Refining an antibody against coactosin-like protein

The target is coactosin-like protein: MATKIDKEACREAYNLVRDDATEVNWVTFKYNGSTIVPGDQGVDYETFKRKCTDDVRLFGFVRFTTGDAMSKRVKFALITWIGEDVSGLQRAKTGTDKTLVKEVVQNFAKEFVISDHKELDEDYIKNELKKAGGANYDAQTE

The starting antibody Fv, numbered sequentially along each chain: VH: EVQLQQSGAELVKPGASVKLSCTASGFIFALRAIHWVKQRPEQGLEWIGRIVAARNSIKYDPKFQGKATITADTSSNTAYLQLSSLTSEDTAVYYCARGGYFQYWGQGTTLTVSS VL: DIVLTQSQKFMSTSVGDRVSVTCKASQNVGSSLAWYQQKPGQSPKALIYSASRRASGVPDRFTGSGSGTDFTLTISNVQSEDLAEYFCQQYYVFPLTFGGGTKLEIK

Predicted structure:
Amino acid sequence: MATKIDKEACREAYNLVRDDATEVNWVTFKYNGSTIVPGDQGVDYETFKRKCTDDVRLFGFVRFTTGDAMSKRVKFALITWIGEDVSGLQRAKTGTDKTLVKEVVQNFAKEFVISDHKELDEDYIKNELKKAGGANYDAQTE
Amino acid sequence: EVQLQQSGAELVKPGASVKLSCTASGFIFALRAIHWVKQRPEQGLEWIGRIVAARNSIKYDPKFQGKATITADTSSNTAYLQLSSLTSEDTAVYYCARGGYFQYWGQGTTLTVSS
Amino acid sequence: DIVLTQSQKFMSTSVGDRVSVTCKASQNVGSSLAWYQQKPGQSPKALIYSASRRASGVPDRFTGSGSGTDFTLTISNVQSEDLAEYFCQQYYVFPLTFGGGTKLEIK
């Protein structure tokens, strides 16, 4: 069964996160049968993390603010969450299906494929996003 | 450190029911799948089912449908396996385990069904 | 259901030898296959996942190979503590299923 995506609905969800005027900092895209559709949305990143359970596969588009008081930057991540209890068949299919999500989610600093809750840690993600857009200063902190 | 601590051995009579427990620590219980596995010497390892508590998402092997009931209590980080209408075929060691492949196992609970 | 067949129920070897435990799946399971070691009186311990990846803390002498339907666990330089039963398990589709096991004796 070929996977489909509800492009119009998913684009609308993507735009909520891109829009600086909304309070929406993250959205998920989930499977409804063989169709990828919008899932949940929210403000608090810890609530996004709690959507990432072992039995689900989902895609998250998440706004992060990185840097310090003097140099704050907004960066977006595309997170593919594949729970550890997701079958091997579904895991393989999700790997190919993320290209459909990228037709809708086009502008982000970095993509992550995650199955381990430790890799969802906010500080870890922010550090990886800083590396993706880093200036000369970031290279020196190593 | 991840730990799965199971309840102690049970000796029960045919026809009764029993509820085995598996208490988790070292990870966020509600988000992880907890599996139950039965082991008998001649039958080997048999997957019974699993639960993800946050979504109350439960799957069973069809062979255990009606025999096994899997539940969880997030306030105590404990998963339960209830077995009903016990027969001698239910005499086994029962393990809880975490993962889609099982990185972490409980110590096992021996259930003996005897008159 | 996917049936996993371990054709050898018993194997006998000596310290220092190299042995191979086989597992055949009734259907293609890709690389979604794990191997477990179970010593007498103990819970199973994960050795290999994704057909060929060692679990944390597993010695280098344990290697997994294969994909699809034919899988092998190889133990190089067998040690006396490797006395155990070895099981394969597929996690490609539900229900999850196990091989019947192979008991390894050390002489």

All structures and outcomes here are computed predictions, with no experiment to confirm them.

The first mutant makes two replacements in light CDR3, Tyr92Trp and Phe94His. Tyr92 rests against the target's Gly88 and Leu89, hydrogen bonding backbone to backbone, while Phe94 lies against target Ser87. The pair is predicted to be beneficial and becomes the incumbent, the design to beat. Trp92 keeps the old contacts and adds target Ser87 and Ala92, and His94 donates a hydrogen bond to target Asp85. A broader ring on the helix and a polar ring beside an acid could each contribute.

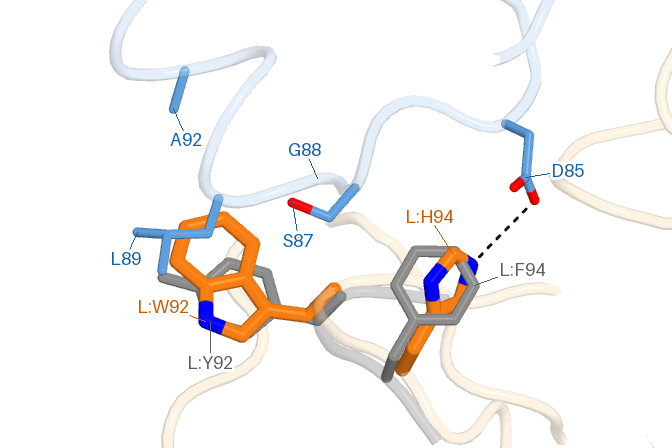
Light Tyr92Trp and Phe94His, old side chains in gray and new in orange, with target Asp85, Ser87, Gly88, Leu89 and Ala92 in blue. Here and below, any dashes link polar atoms that lie close in one sampled model; only those that persist from model to model count as bonds in the text.

Next comes heavy Leu31Glu in CDR1, where leucine leans on target Thr53 and His117 and bonds to the backbone of Asp54. The result is a large predicted loss. Glutamate preserves those contacts and even hydrogen bonds to His117, but heavy Arg32 loses a salt bridge to target Asp116, and light His94 lets go of Asp85. The long, charged side chain may sit awkwardly, though the contacts hardly explain so steep a drop.

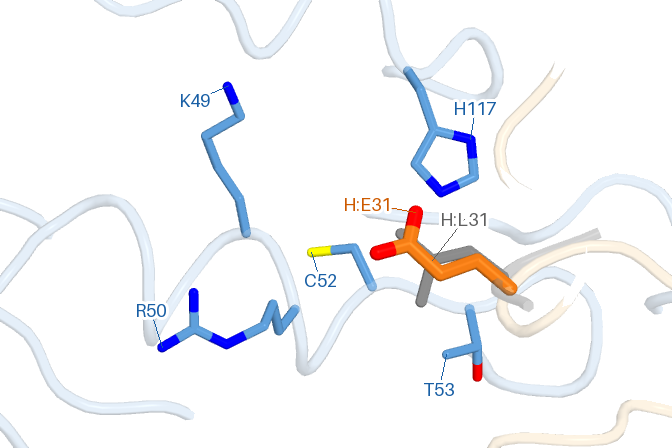
Heavy Leu31Glu beside target Arg50, Thr53 and His117.

Heavy Ala33Val is paired with light Tyr91Arg. Ala33 touches target Asp85 and hydrogen bonds through its backbone to Asp54; Tyr91 bonds to the backbone of target Gly88. This mutant is predicted to be deleterious. Arg91 keeps its bond, while Val33 contacts target Asp54, Asp55 and Asp85 but loses its own. Heavy Arg32 and Arg50 also give up some packing, so the branched valine may crowd this acidic patch.

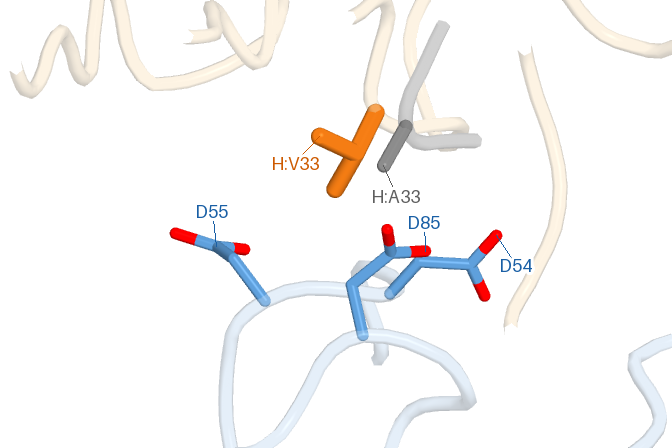
Heavy Ala33Val with target Asp54, Asp55 and Asp85.

Two valines grow in heavy Val52Leu and light Val93Ile. The first, in CDR2, sits against target Asp55 and the second against target Leu89. Conservative as they look, the replacements bring a large predicted loss, and the antibody cannot be placed reliably. One site may lack room for an extra carbon, but there are no trustworthy contacts to say which.

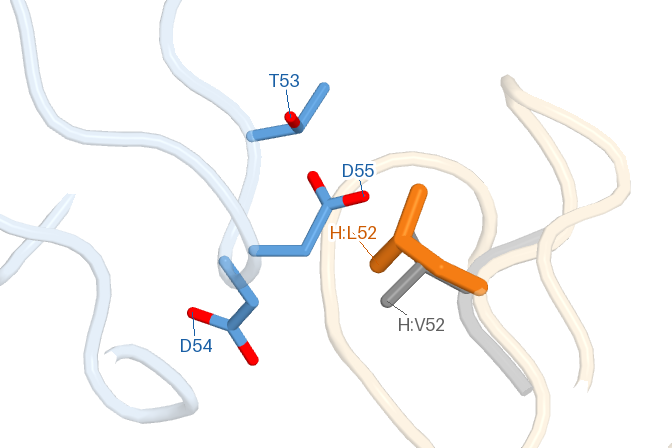
Heavy Val52Leu near target Thr53, Asp54 and Asp55.

Lysine enters twice in heavy Leu31Lys and Arg55Lys. Leu31 covers target Thr53 and His117, and Arg55 lies along target Thr53 and Val56, forming a salt bridge with Asp55. The combination is predicted to be strongly deleterious, with an uncertain binding mode. Lys31 would put positive charge near target Lys49 and Arg50, and Lys55 lacks arginine's broad hydrogen-bonding tip. Either could matter.

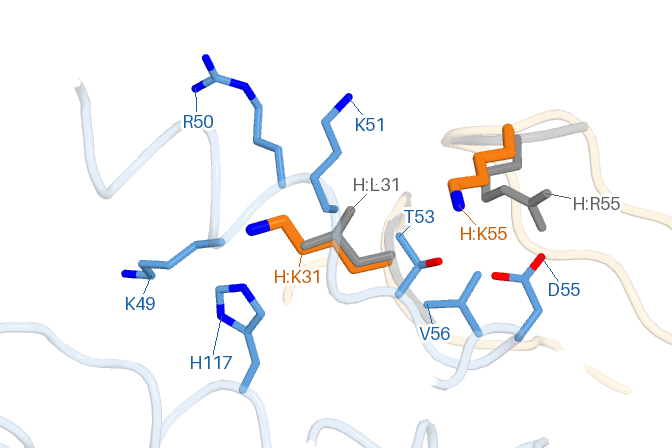
Heavy Leu31Lys and Arg55Lys with target Lys49, Arg50, Thr53, Asp55 and His117.

Heavy Arg55Leu with light Trp92Leu alters both the partner of target Asp55 and the ring covering target Gly88 and Leu89. A large predicted loss follows, and no dependable arrangement emerges. Leucine can neither form a salt bridge nor match tryptophan's flat surface, so both sites may suffer.

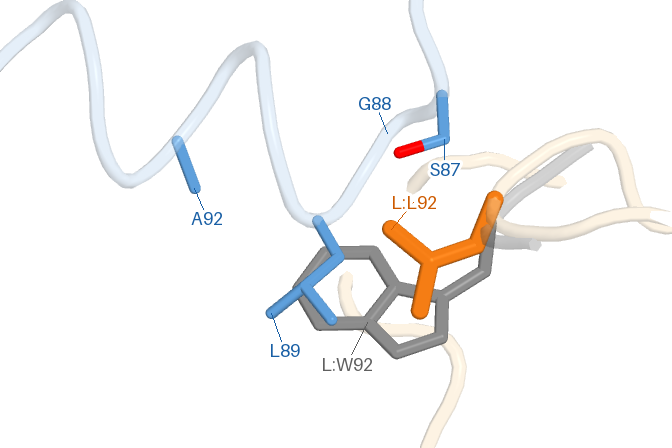
Light Trp92Leu, overlaid on the earlier design's pose, with target Ser87, Gly88, Leu89 and Ala92.

In heavy Arg32Leu and Arg50Ile, two arginines become hydrophobic. Arg32 pairs with target Asp54, Glu84 and Asp116, and heavy Arg50 with target Asp85. The mutant is predicted to be strongly deleterious, and its position on the target is unresolved. Leaving this cluster of acids without positive partners is the likely cause.

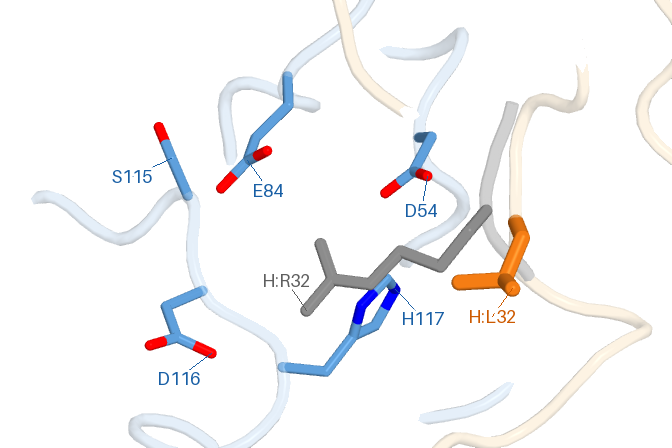
Heavy Arg32Leu among target Asp54, Glu84, Asp116 and His117.

Light Trp92Tyr and His94Trp rearrange the rings of CDR3, where Trp92 spans target Ser87 to Ala92 and His94 bonds to target Asp85. This is a predicted loss. Tyr92 still holds Gly88 and Leu89 but no longer reaches Ser87 or Ala92, and Trp94 merely rests against Asp85. Less coverage of the helix and a missing polar contact are both plausible costs.

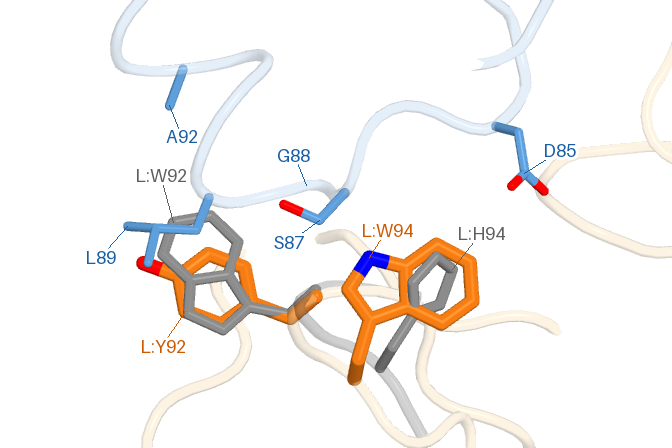
Light Trp92Tyr and His94Trp with target Asp85, Ser87, Gly88, Leu89 and Ala92.

Light Ser32Pro, in CDR1, comes with light Tyr91Leu. Ser32 only grazes target Gly88, to which Tyr91 makes its backbone bond. The pair is predicted to be neutral, so the incumbent stays. Both new residues just brush the target, and the Gly88 bond disappears, as does the bridge from heavy Arg32 to target Asp116. Neither interaction seems essential.

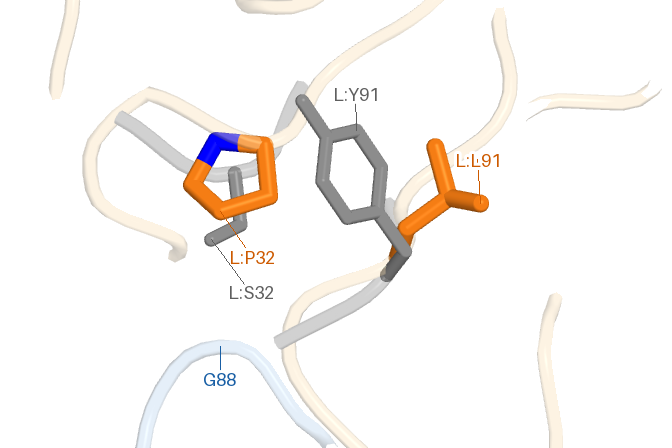
Light Ser32Pro and Tyr91Leu beside target Gly88.

The next mutant combines light Val93Ser and His94Tyr, replacing the residues that meet target Leu89 and Asp85. It shows a large predicted loss. Tyr94 bonds to both the side chain and backbone of Asp85, but Ser93 leaves Leu89 and scarcely reaches Ser87. Lost hydrophobic contact or the bulk of tyrosine may outweigh the hydrogen bonds.

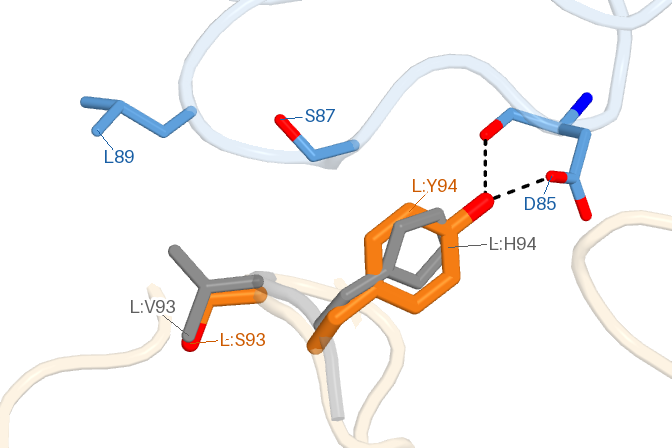
Light Val93Ser and His94Tyr with target Asp85, Ser87 and Leu89.

Heavy Gly99Ala adds a methyl group in CDR3, at a position only just in reach of target Glu84. The predicted effect is neutral, and the replacement is not kept. Alanine skims Glu84 and Asp85, while the links from heavy Arg32 to Asp116 and light His94 to Asp85 drop out. There is apparently room for the methyl but little for it to do.

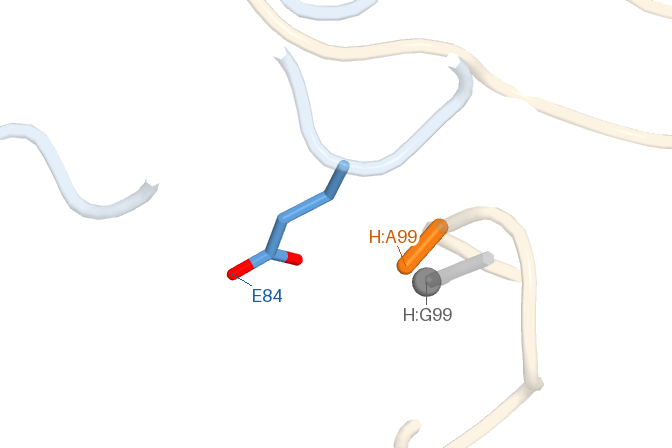
Heavy Gly99Ala near target Glu84.

Heavy Leu31Ser and Val52Lys put polar residues where hydrophobic ones touch target Thr53, His117 and Asp55. Together they are predicted to be strongly deleterious, leaving no credible placement. Lysine might seem a natural partner for Asp55, but it may be too long for valine's space, and serine offers little packing.

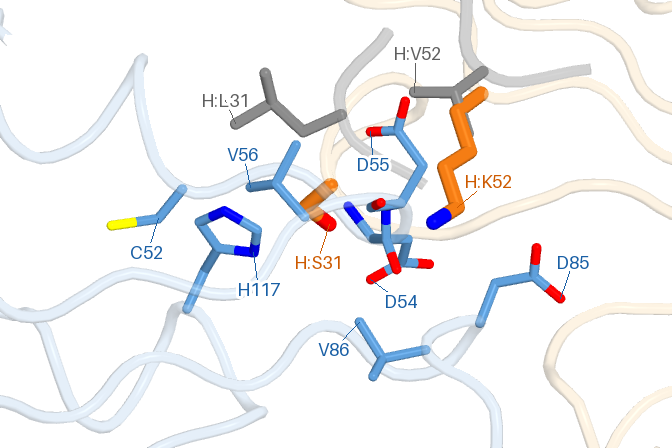
Heavy Leu31Ser and Val52Lys, overlaid on the earlier design's pose, with target Asp54, Asp55, Asp85 and His117.

Heavy Arg32Asp reverses the charge facing target Asp54, Glu84 and Asp116, while heavy Val52Thr adds a hydroxyl beside target Asp55. The outcome is a large predicted loss, with the docking left in doubt. Repulsion among the acids is the obvious suspect, although threonine's share is unknown.

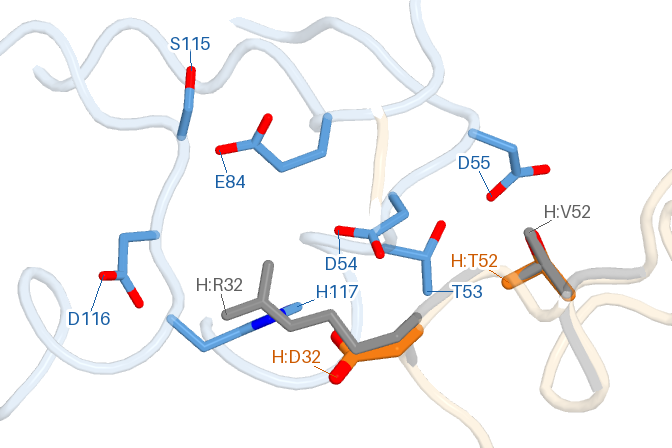
Heavy Arg32Asp and Val52Thr with target Asp54, Asp55, Glu84 and Asp116.

Light Ser32Arg puts a long side chain where serine hardly meets target Gly88. It is predicted to be beneficial and joins the incumbent. The arginine hydrogen bonds to the backbone of target Glu84 and lies against target Arg91, despite their like charges. Heavy Gly100 also gains a bond to Glu84, while heavy His35 releases Asp85, light Tyr91 loses its Gly88 bond and heavy Arg32 leaves Asp116. Reaching across a previously unused gap probably outweighs these costs.

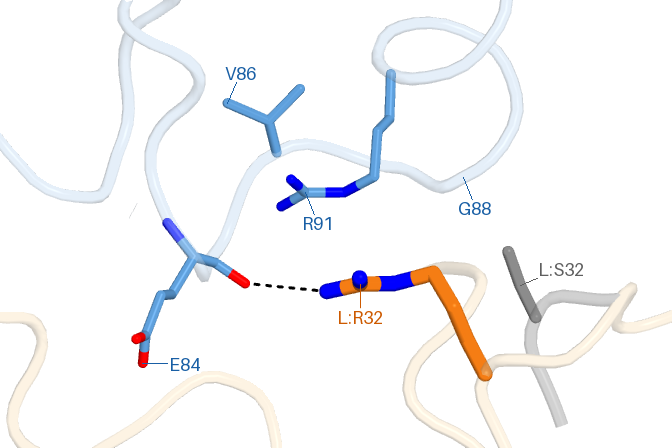
Light Ser32Arg with target Glu84, Val86, Gly88 and Arg91.

Light Trp92Leu is now tried alone, at a point where the ring covers target Gly88 and Leu89. It produces a large predicted loss. Leucine keeps its hold on Gly88, backbone bond included, but misses Leu89. With nothing else replaced, this is good evidence that the ring's reach across the helix matters.

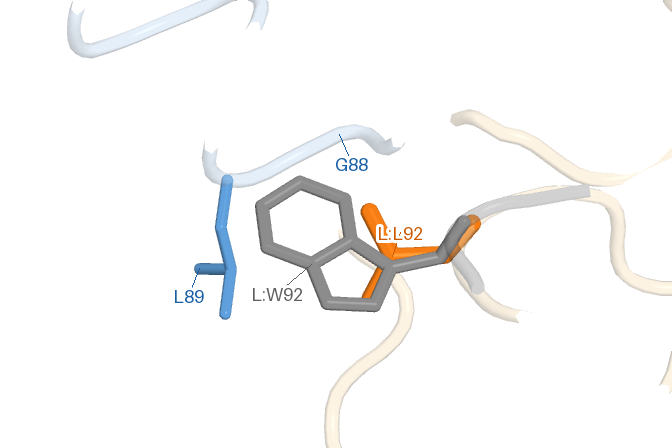
Light Trp92Leu against target Gly88 and Leu89.

Heavy Leu31Asp is combined with heavy Ser57Asn. In the incumbent, Leu31 touches target Arg50, Thr53 and His117, and Ser57 hydrogen bonds to target Asp55. The mutant is a predicted gain, and both replacements are carried forward. Asp31 leaves His117 and forms a salt bridge with target Arg50, keeping the backbone bond to Asp54. Asn57 both bonds to and nestles against Asp55, and heavy Arg55 gains bonds to target Lys51 and Thr53. Glutamate made no such bridge earlier, so the shorter acid may fit better, but the background differs and Asn57 could share the credit.

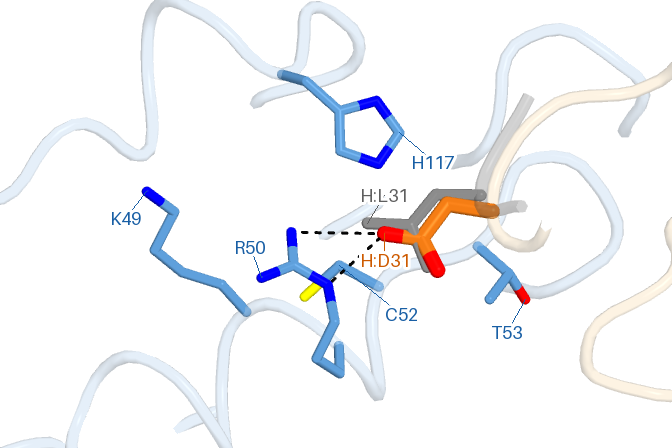
Heavy Leu31Asp with target Lys49, Arg50, Thr53 and His117.

Heavy Asp31Thr and Val52Gln replace the partner of target Arg50 and the valine beside target Asp55. They are predicted to be strongly deleterious. Thr31 touches Arg50, Thr53 and His117 without a salt bridge, while Gln52 reaches Thr53 and bonds to the backbone of Asp54. Light Arg32 gains a bridge to Glu84, but heavy Gly100 loses a bond there and heavy Ala33 parts from Asp85. The missing charge or crowding by glutamine may be responsible.

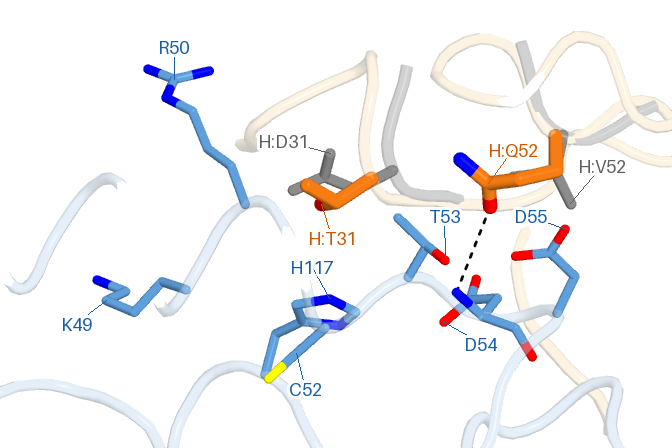
Heavy Asp31Thr and Val52Gln with target Arg50, Thr53, Asp54, Asp55 and His117.

The best design overall carries heavy Leu31Asp and Ser57Asn with light Ser32Arg, Tyr92Trp and Phe94His. It is a large predicted gain over the start, and its interface is modelled with confidence.

Its sequence is: VH: EVQLQQSGAELVKPGASVKLSCTASGFIFADRAIHWVKQRPEQGLEWIGRIVAARNNIKYDPKFQGKATITADTSSNTAYLQLSSLTSEDTAVYYCARGGYFQYWGQGTTLTVSS VL: DIVLTQSQKFMSTSVGDRVSVTCKASQNVGSRLAWYQQKPGQSPKALIYSASRRASGVPDRFTGSGSGTDFTLTISNVQSEDLAEYFCQQYWVHPLTFGGGTKLEIK

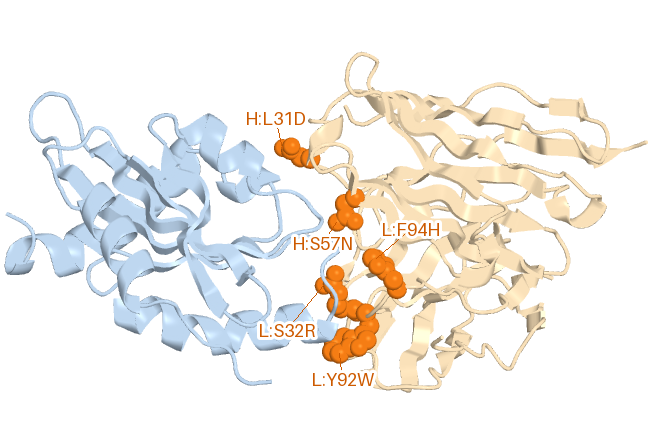
The final complex, with the target in pale blue, the antibody in pale orange and the replaced side chains as orange spheres.

The predictions favor a binder that meets the target's acidic loops, Asp54–Asp55 and Glu84–Asp85, with positive charge and hydrogen bond donors. That means arginines at heavy 32, 50 and 55 and at light 32, supported by heavy Asn57 and light His94. At the basic edge, they favor a short acid at heavy 31 to pair with target Arg50. Over target Gly88 and Leu89 they favor a broad aromatic ring, with tryptophan at light 92 in the best design.

Heavy Ala33 and Val52 and light Val93 are best left alone, since every mutant that altered them was a predicted loss, though always with a second replacement present. The predictions also argue against glutamate at heavy 31, leucine at light 92, larger rings at light 94, and removing or reversing the charges that face the acidic loops.